Biochemist: An aspartate sits in a short loop between alanine-rich helical stretches of our target, a KTSC domain-containing protein. The binder facing it is an antibody Fv, numbered sequentially along each chain.

The target is: MRPREEFFSREDRYSLGFDDESGRYVVSSPVSTGVVDYEEYFELTASQYAQMLADPATAVTFIEECRRREHDDLLMQQPGWNRGTPV

The starting Fv is: VH: QVQLVQSGAEVKKPGASVKVSCKAFGYTFTKYIMHWVRQAPGQGLEWVGWIVIAIGVTNYAQKFQGRVTMTRDTSISTAYMELSRLRSDDTAVYYCARTDLNRYELDIWGQGTMVTVSS VL: DIQMTQSPSSVSASVGDRVTIACRASESIKKRLNWYQQRPGKAPQLLIYAADNLHSGVPSRFSGSGSGTDFTLTINSLQPEDFATYYCQQVSGGIFTFGGGTKLEIK

Computed backbone of the complex, before any changes:
Amino acid sequence: MRPREEFFSREDRYSLGFDDESGRYVVSSPVSTGVVDYEEYFELTASQYAQMLADPATAVTFIEECRRREHDDLLMQQPGWNRGTPV
Amino acid sequence: QVQLVQSGAEVKKPGASVKVSCKAFGYTFTKYIMHWVRQAPGQGLEWVGWIVIAIGVTNYAQKFQGRVTMTRDTSISTAYMELSRLRSDDTAVYYCARTDLNRYELDIWGQGTMVTVSS
Amino acid sequence: DIQMTQSPSSVSASVGDRVTIACRASESIKKRLNWYQQRPGKAPQLLIYAADNLHSGVPSRFSGSGSGTDFTLTINSLQPEDFATYYCQQVSGGIFTFGGGTKLEIK
């Protein structure tokens, strides 16, 4: 999956973008198994995406919830048994 | 030069609608959020709402829900604010102002558009 | 919803004075507080962003400070062009809120 990136936060280590294949807005953050680094992608509504672009605090709150695995129902790609941890 | 240029002053009667335009120059219009802010004579600044230009999604202050519509035309780099069912207390200068994505400061402001609502 | 209280509502001062203006939020907004200057008959202009960062081209006699709920704008050695109205502004939940403004007048 290679969404078109609209915004990247270096400080809080997340990206906001649009996935052309699925037609979905997404937020992503990096995870690592210790050996392999990759991105986890979470589906957003258009309203959530717009609010995150307009208000950094909204984005940070949501991504920290994702890092605590509180939004796994929104994952675009189901994790394998060796799922990475937030980095 | 980065600037926002607004349409001219409007005089309206109560119950009418007004549509103010804001044309952007000197930057990539679709990479920003446009806000509308108004100021009644002798009063402070009041936020009306924003539109994320790239996708057209809006957020309005509760006071204006149901009466305001914000749109844009990306082909001419122009944002619009339409306010309906005008009343005398809608008399104000209406400003457009932009923010960068994931930021909250209004770094460039239009010159303002005076809207006068009188019987 | 976060309330913004700005004080004083007006202040009289002389050229060369040091002036401070306060803004208080009803709950913590960390450093997400901006300051604007509005000269009579003109659009507002960004002065300070994120509590304490001067916007490009703003004179160094302006400074901002604060974090959490209490914020201050300071003008050192007041100049004739500084007589204007000043507004603080914050965002919470995608809702933008301005303080009530402080009018700075020449004594």
């Amino acid at each position: 999956m290679r969404p078109r990136e609209e915004f990247f936060s270096r400080e809080d280590r997340y990206s906001l973008g649009f996935d052309d294949e699925s037609g979905r807005y997404v937020v992503s953050s990096p995870v690592s198994t210790g050996v392999v680094d990759y991105e986890e992608y979470f589906e957003l509504t258009a309203s959530q995406y717009a609010q995150m672009l307009a208000d950094p605090a909204t984005a940070v709150t949501f991504i920290e919830e994702c890092r605590r695995r509180e939004h796994d129902d929104l994952l675009m790609q189901q994790p394998g048994w060796n799922r990475g941890t937030p980095v | 030069q980065v600037q926002l240029v607004q349409s001219g002053a409007e005089v309206k009667k109560p119950g009418a609608s007004v549509k103010v335009s804001c044309k952007a120059f000197g930057y990539t219009f679709t990479k920003y959020i446009m806000h509308w802010v108004r100021q009644a004579p002798g009063q402070g600044l009041e936020w009306v709402g924003w539109i994320v230009i790239a996708i057209g999604v809006t957020n309005y202050a509760q006071k204006f829900q149901g009466r305001v519509t914000m749109t844009r035309d990306t082909s001419i780099s122009t944002a619009y604010m339409e306010l309906s069912r005008l009343r005398s207390d809608d008399t104000a200068v209406y400003y457009c102002a932009r923010t960068d994505l994931n930021r909250y400061e209004l770094d460039i402001w239009g010159q303002g558009t005076m809207v006068t609502v009188s019987s | 919803d976060i309330q913004m209280t700005q004080s004083p509502s007006s202040v009289s001062a002389s050229v060369g004075d040091r002036v401070t203006i306060a803004c208080r939020a009803s709950e913590s907004i960390k450093k997400r507080l901006n300051w604007y200057q509005q000269r009579p008959g003109k659009a507002p202009q960004l002065l300070i962003y994120a509590a304490d960062n001067l916007h490009s081209g703003v004179p160094s006699r302006f400074s901002g400070s604060g974090s959490g709920t209490d914020f201050t704008l300071t003008i050192n050695s007041l100049q004739p062009e500084d007589f204007a109205t000043y507004y603080c502004q914050q965002v919470s939940g995608g809702i933008f809120t301005f303080g009530g403004g402080t009018k700075l007048e020449i004594k």

Structural biologist: That aspartate is D55. I'll label binder residues heavy or light, and unlabelled ones belong to the target. All the structures and binding effects we discuss are computed, not measured.

Biochemist: Light G93 hydrogen-bonds to D55 through its backbone. Assume light G93N is introduced. Is binding predicted to drop?

Structural biologist: Yes, it's predicted to drop sharply, and no reliable complex emerges. Glycine may allow a backbone shape or close approach that asparagine cannot match.

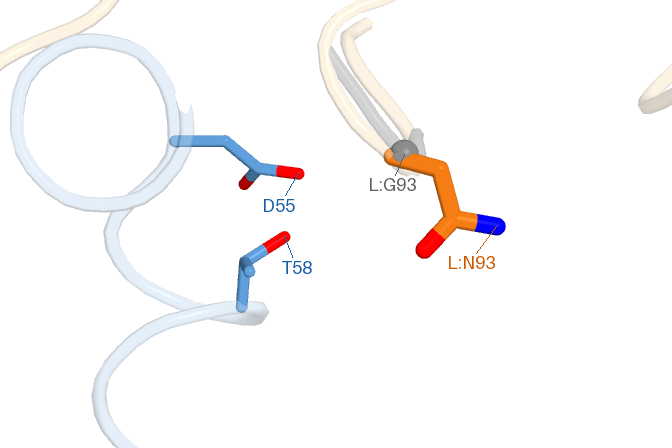
Light G93N overlaid on the starting pose near D55 and T58, with the old side chain gray, the new one orange and target residues blue. In every panel, a dashed line is a polar contact in that particular model; the text follows the consensus of the predictions, so the two can differ.

Biochemist: Heavy I33 rests against L53 and A54. Would predicted binding be better or worse after heavy I33V?

Structural biologist: Much worse, with the binder's placement uncertain. Valine is only one carbon smaller, so this hydrophobic patch probably needs isoleucine's full reach.

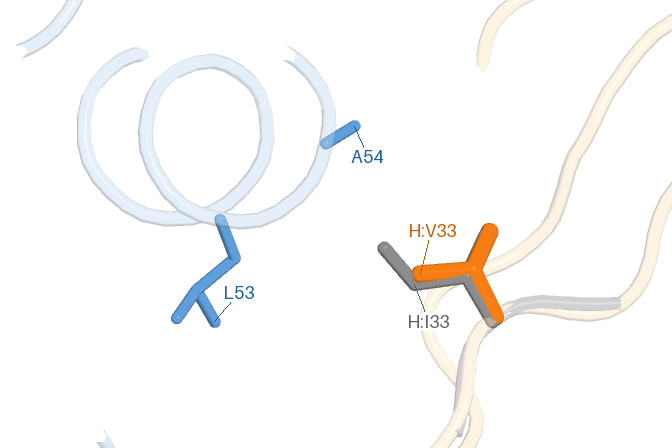
Heavy I33V on the starting pose, beside L53 and A54.

Biochemist: Heavy W50 lies across A50, Q51 and A54. Does computed binding rise after heavy W50M?

Structural biologist: No, it falls steeply, leaving no dependable pose. Small alanines let a broad ring lie close to the helix, and flexible methionine likely cannot cover that surface.

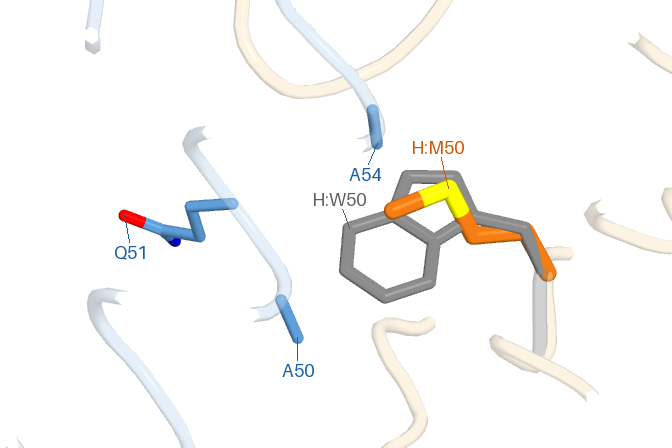
Heavy W50M on the starting pose, with A50, Q51 and A54.

Biochemist: Heavy N102 contacts F7 and P56, and hydrogen-bonds to Y14 and the backbones of M52 and L53. Heavy Y104 leans on P56. True or false: heavy N102R/Y104K is predicted to bind less tightly than the running best.

Structural biologist: True, far less tightly, and its contacts are unresolved. Two long cations may suit this largely nonpolar patch poorly, though I can't blame either alone.

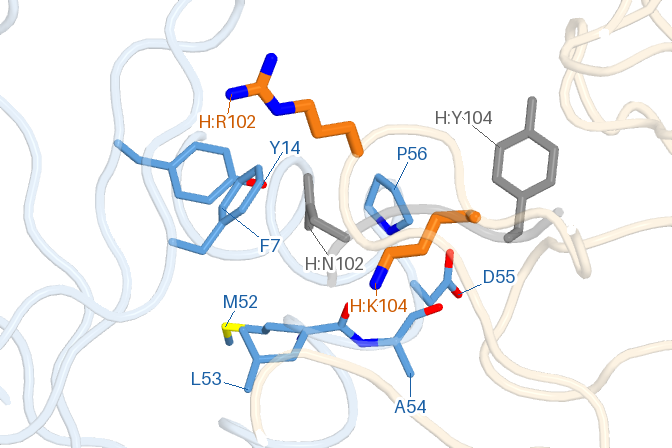
Heavy N102R/Y104K on the starting pose, near F7, Y14, M52, L53 and P56.

Biochemist: Back to the isoleucine against L53 and A54. Is heavy I33E a poorer predicted binder than the running best?

Structural biologist: Yes, far poorer, with no convincing docking. Burying a carboxylate against leucine and alanine is probably costly. Taken with valine, this suggests both size and hydrophobicity matter.

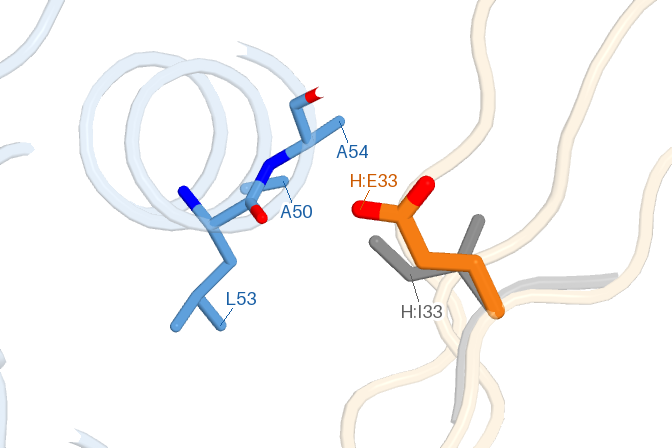
Heavy I33E on the starting pose, facing A50, L53 and A54.

Biochemist: Heavy L101 touches E6 and L53, while light S92 grazes D55. Is the binder expected to do better with heavy L101Y/light S92R?

Structural biologist: No, much worse, and it has no settled placement. Both side chains grow, so crowding is plausible, but this pair can't tell us where.

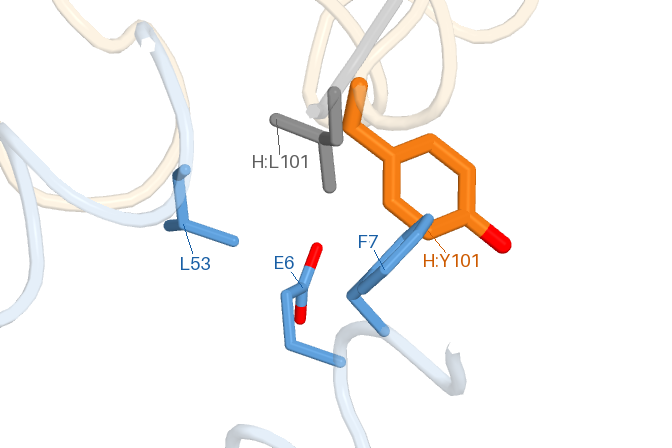
Heavy L101Y on the starting pose, with E6, F7 and L53.

Biochemist: Light G94 also offers D55 a backbone hydrogen bond. Assume light G94K is introduced. Is binding predicted to drop?

Structural biologist: Yes, a large predicted drop, without a trustworthy pose. Lysine near aspartate sounds attractive, but the contact uses the backbone, whose shape may depend on glycine.

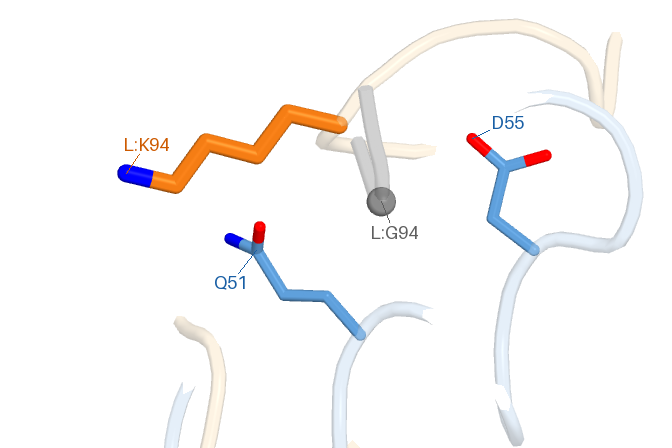
Light G94K on the starting pose, near Q51 and D55.

Biochemist: Heavy R103 only brushes L53, A54 and P56. Would modelled binding be better or worse after heavy R103I?

Structural biologist: Far worse, with no clear bound arrangement. Those faint contacts don't explain so large a loss.

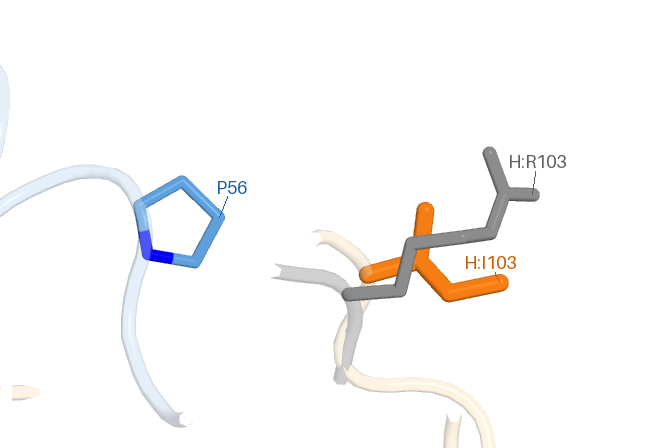
Heavy R103I on the starting pose, beside P56.

Biochemist: Heavy I55 nestles against Y25 and Y49. Does predicted binding rise after heavy I55L?

Structural biologist: No, it falls heavily, and the complex becomes uncertain. Leucine has the same volume but branches differently, so the tyrosines may select for shape.

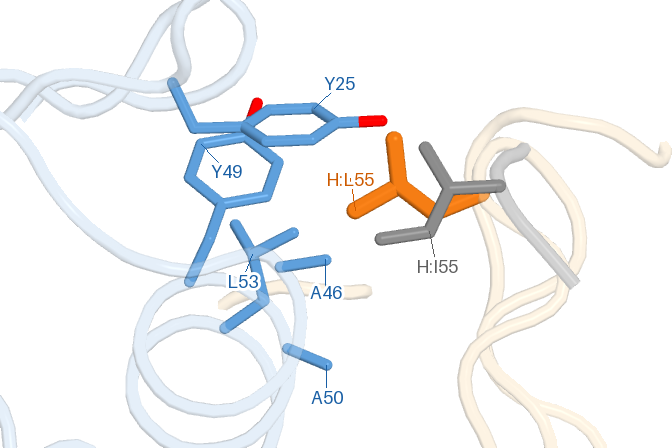
Heavy I55L on the starting pose, among Y25, A46, Y49, A50 and L53.

Biochemist: Heavy K31 forms a salt bridge with E6, and heavy N102 has its hydrogen bonds to Y14, M52 and L53. True or false: heavy K31N/N102L should bind less tightly than the running best in the predictions.

Structural biologist: True, by a wide margin, with no reliable pose to inspect. Losing the charge pair could hurt, as could fitting leucine into the asparagine's space. The effects aren't separated.

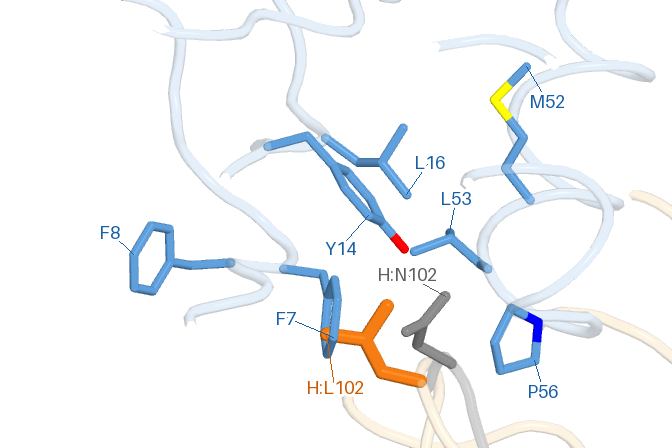
Heavy N102L on the starting pose, near F7, Y14, M52, L53 and P56.

Biochemist: Heavy T30 hardly reaches E6. Is heavy T30K expected to be a poorer binder than the running best?

Structural biologist: Yes, much poorer, and its docking is unresolved. A lysine near glutamate might seem helpful, and the threonine's marginal contact doesn't account for the result.

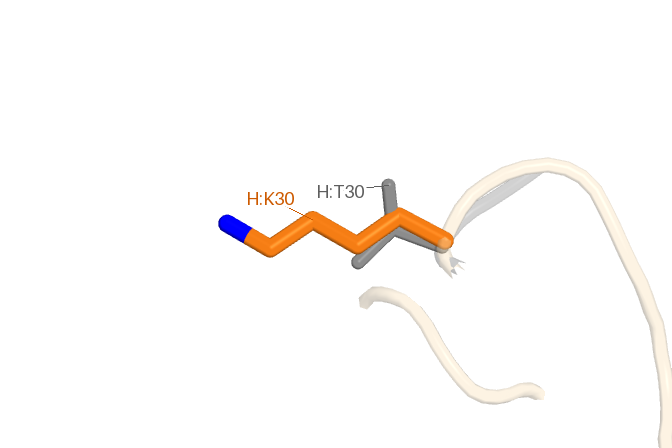
Heavy T30K on the starting pose, with no target residue close enough to draw.

Biochemist: Return to the isoleucine against Y25 and Y49. Is predicted binding better with heavy I55V?

Structural biologist: No, far worse, again without a secure placement. Valine keeps the branching but loses length. Since leucine also loses, the site seems to need both features.

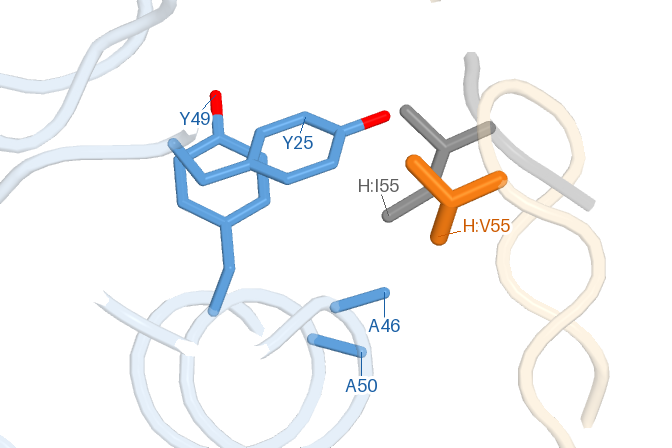
Heavy I55V with Y25, A46, Y49 and A50.

Biochemist: Assume heavy N102G is introduced, removing the side chain that meets F7, Y14, M52 and P56. Is binding predicted to drop?

Structural biologist: No, it's predicted to rise greatly, and this candidate replaces the start as the running best. Glycine keeps the backbone-to-backbone hydrogen bond with L53, and the light G93 backbone gains one to Q51. Perhaps a side chain here hinders seating despite its contacts, which would also fit the candidates carrying arginine and leucine.

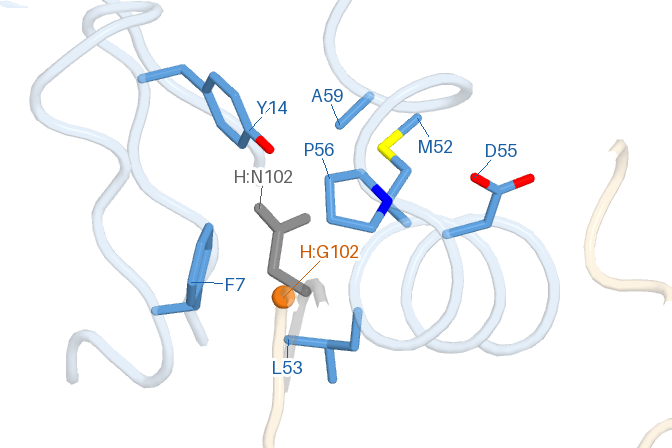
Heavy N102G among F7, Y14, M52, L53 and P56.

Biochemist: On that background, heavy Y104 contacts P56 and light V91 sits against D55. Would predicted binding be better or worse after heavy Y104N/light V91R?

Structural biologist: Much worse, with no credible complex. Arginine might crowd the loop around D55, or asparagine might serve P56 poorly. Either mutation could be responsible.

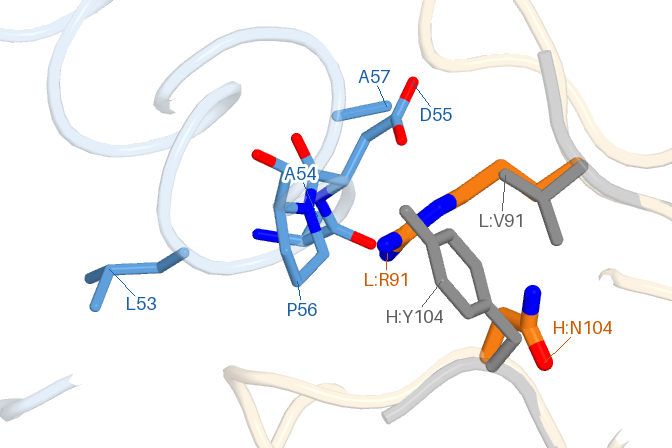
Heavy Y104N/light V91R on the running best's pose, along target residues L53 to A57.

Biochemist: Heavy L101 still touches E6 and L53. Does computed binding rise after heavy L101Y alone?

Structural biologist: Yes, it rises, and the mutation is carried forward. Tyrosine keeps L53 and trades E6 for F7, while heavy V57 picks up contact with A46. Aromatic packing against F7 is a likely benefit. The earlier candidate with this tyrosine also had light S92R and still had heavy N102, so either difference could explain its loss.

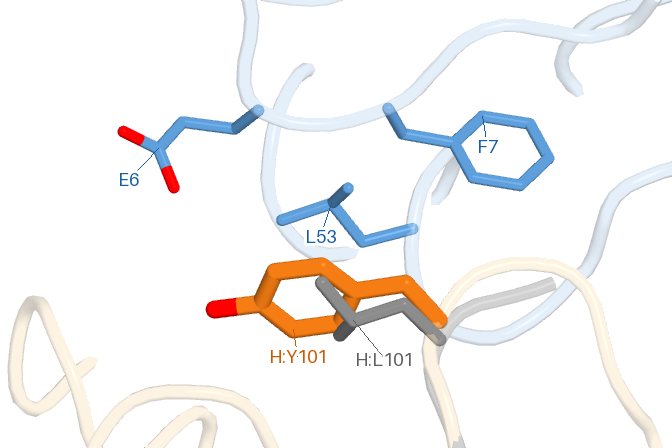
Heavy L101Y beside E6, F7 and L53.

Biochemist: Heavy D100 has no lasting target contact. Heavy Y104 now lies against D55 and P56, hydrogen-bonding to D55 and the A57 backbone. True or false: heavy D100Q/Y104T is predicted to bind less tightly than the running best.

Structural biologist: False; it's predicted to bind more tightly and becomes the running best. Threonine keeps only the P56 contact, and glutamine just skims L53, so contacts don't explain the gain. Removing a charge or reshaping the loop might help, but neither mutation earns separate credit.

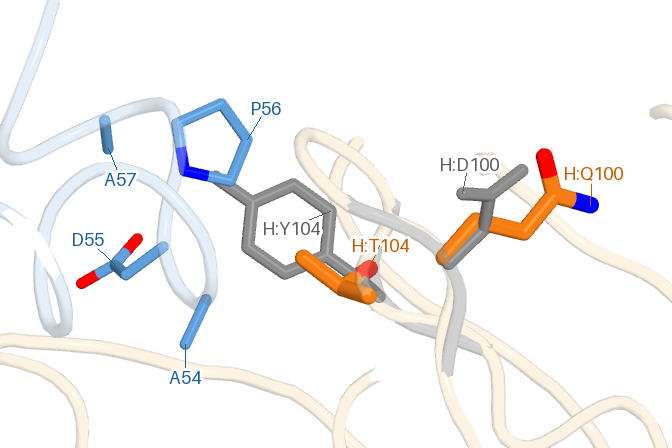
Heavy D100Q/Y104T near A54, D55, P56 and A57.

Biochemist: Light R32 rests on A57. Is light R32A a poorer predicted binder than the running best?

Structural biologist: No, about equivalent, and the running best keeps its arginine. Alanine makes no persistent contact, which suggests that touching A57 contributes little.

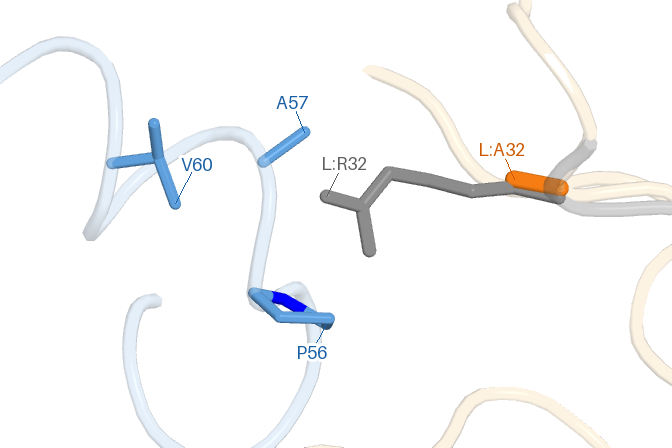
Light R32A with P56, A57 and V60.

Biochemist: Heavy Y101 lies against F7 and L53, and the light G94 backbone bonds to D55. Is modelled binding better with heavy Y101E/light G94P?

Structural biologist: No, far worse, with no dependable pose. Glutamate puts charge by a hydrophobic patch, and proline lacks the backbone NH that can donate to aspartate. Either or both could cause the loss.

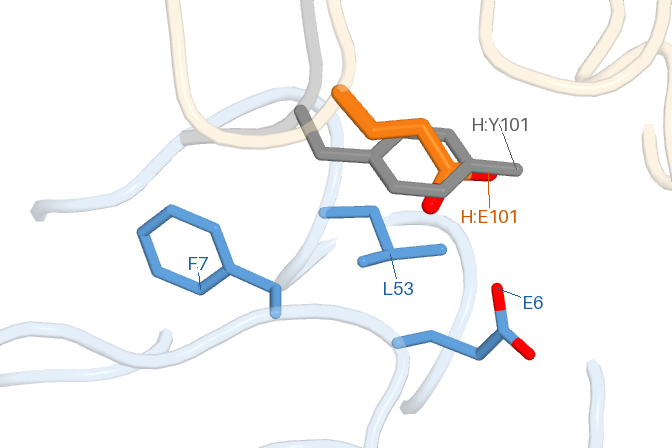
Heavy Y101E on the running best's pose, near E6, F7 and L53.

Biochemist: Which candidate comes out best overall?

Structural biologist: Heavy D100Q/L101Y/N102G/Y104T, with every mutation in heavy CDR3 and the light chain unchanged. It's predicted to bind far better than the start, with a confidently modelled interface.

Its sequence is: VH: QVQLVQSGAEVKKPGASVKVSCKAFGYTFTKYIMHWVRQAPGQGLEWVGWIVIAIGVTNYAQKFQGRVTMTRDTSISTAYMELSRLRSDDTAVYYCARTQYGRTELDIWGQGTMVTVSS VL: DIQMTQSPSSVSASVGDRVTIACRASESIKKRLNWYQQRPGKAPQLLIYAADNLHSGVPSRFSGSGSGTDFTLTINSLQPEDFATYYCQQVSGGIFTFGGGTKLEIK

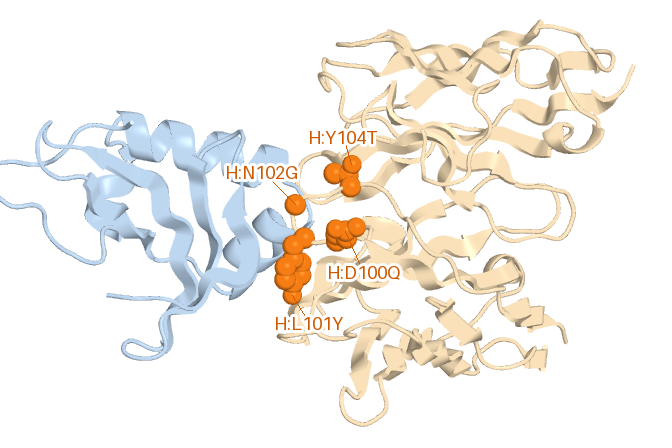
The whole final complex, with the target pale blue, the binder pale orange and side chains that differ from the start as orange spheres.

Biochemist: So what does this target want from a binder?

Structural biologist: The predictions favor closely fitted hydrophobic side chains over its helical face: tryptophan at heavy 50 across A50, Q51 and A54, isoleucine at heavy 33 on L53 and A54, and isoleucine at heavy 55 against Y25 and Y49. They favor glycines at light 93 and 94, meeting D55 with their backbones. Heavy K31 keeps its salt bridge to E6, though no candidate isolates its value.

In heavy CDR3, they favor tyrosine at 101 against F7 and L53, glycine at 102 bonding to the L53 backbone, arginine kept at 103, and glutamine at 100 together with threonine at 104. Light R32 looks dispensable.

They disfavor trimming or reshaping those isoleucines and the tryptophan, placing charge against the hydrophobic patch, and replacing the light-chain glycines. Even sparsely contacting positions such as heavy 30 and 103 call for caution, and adding a positive charge near E6 or D55 brings no predicted gain in any of these candidates.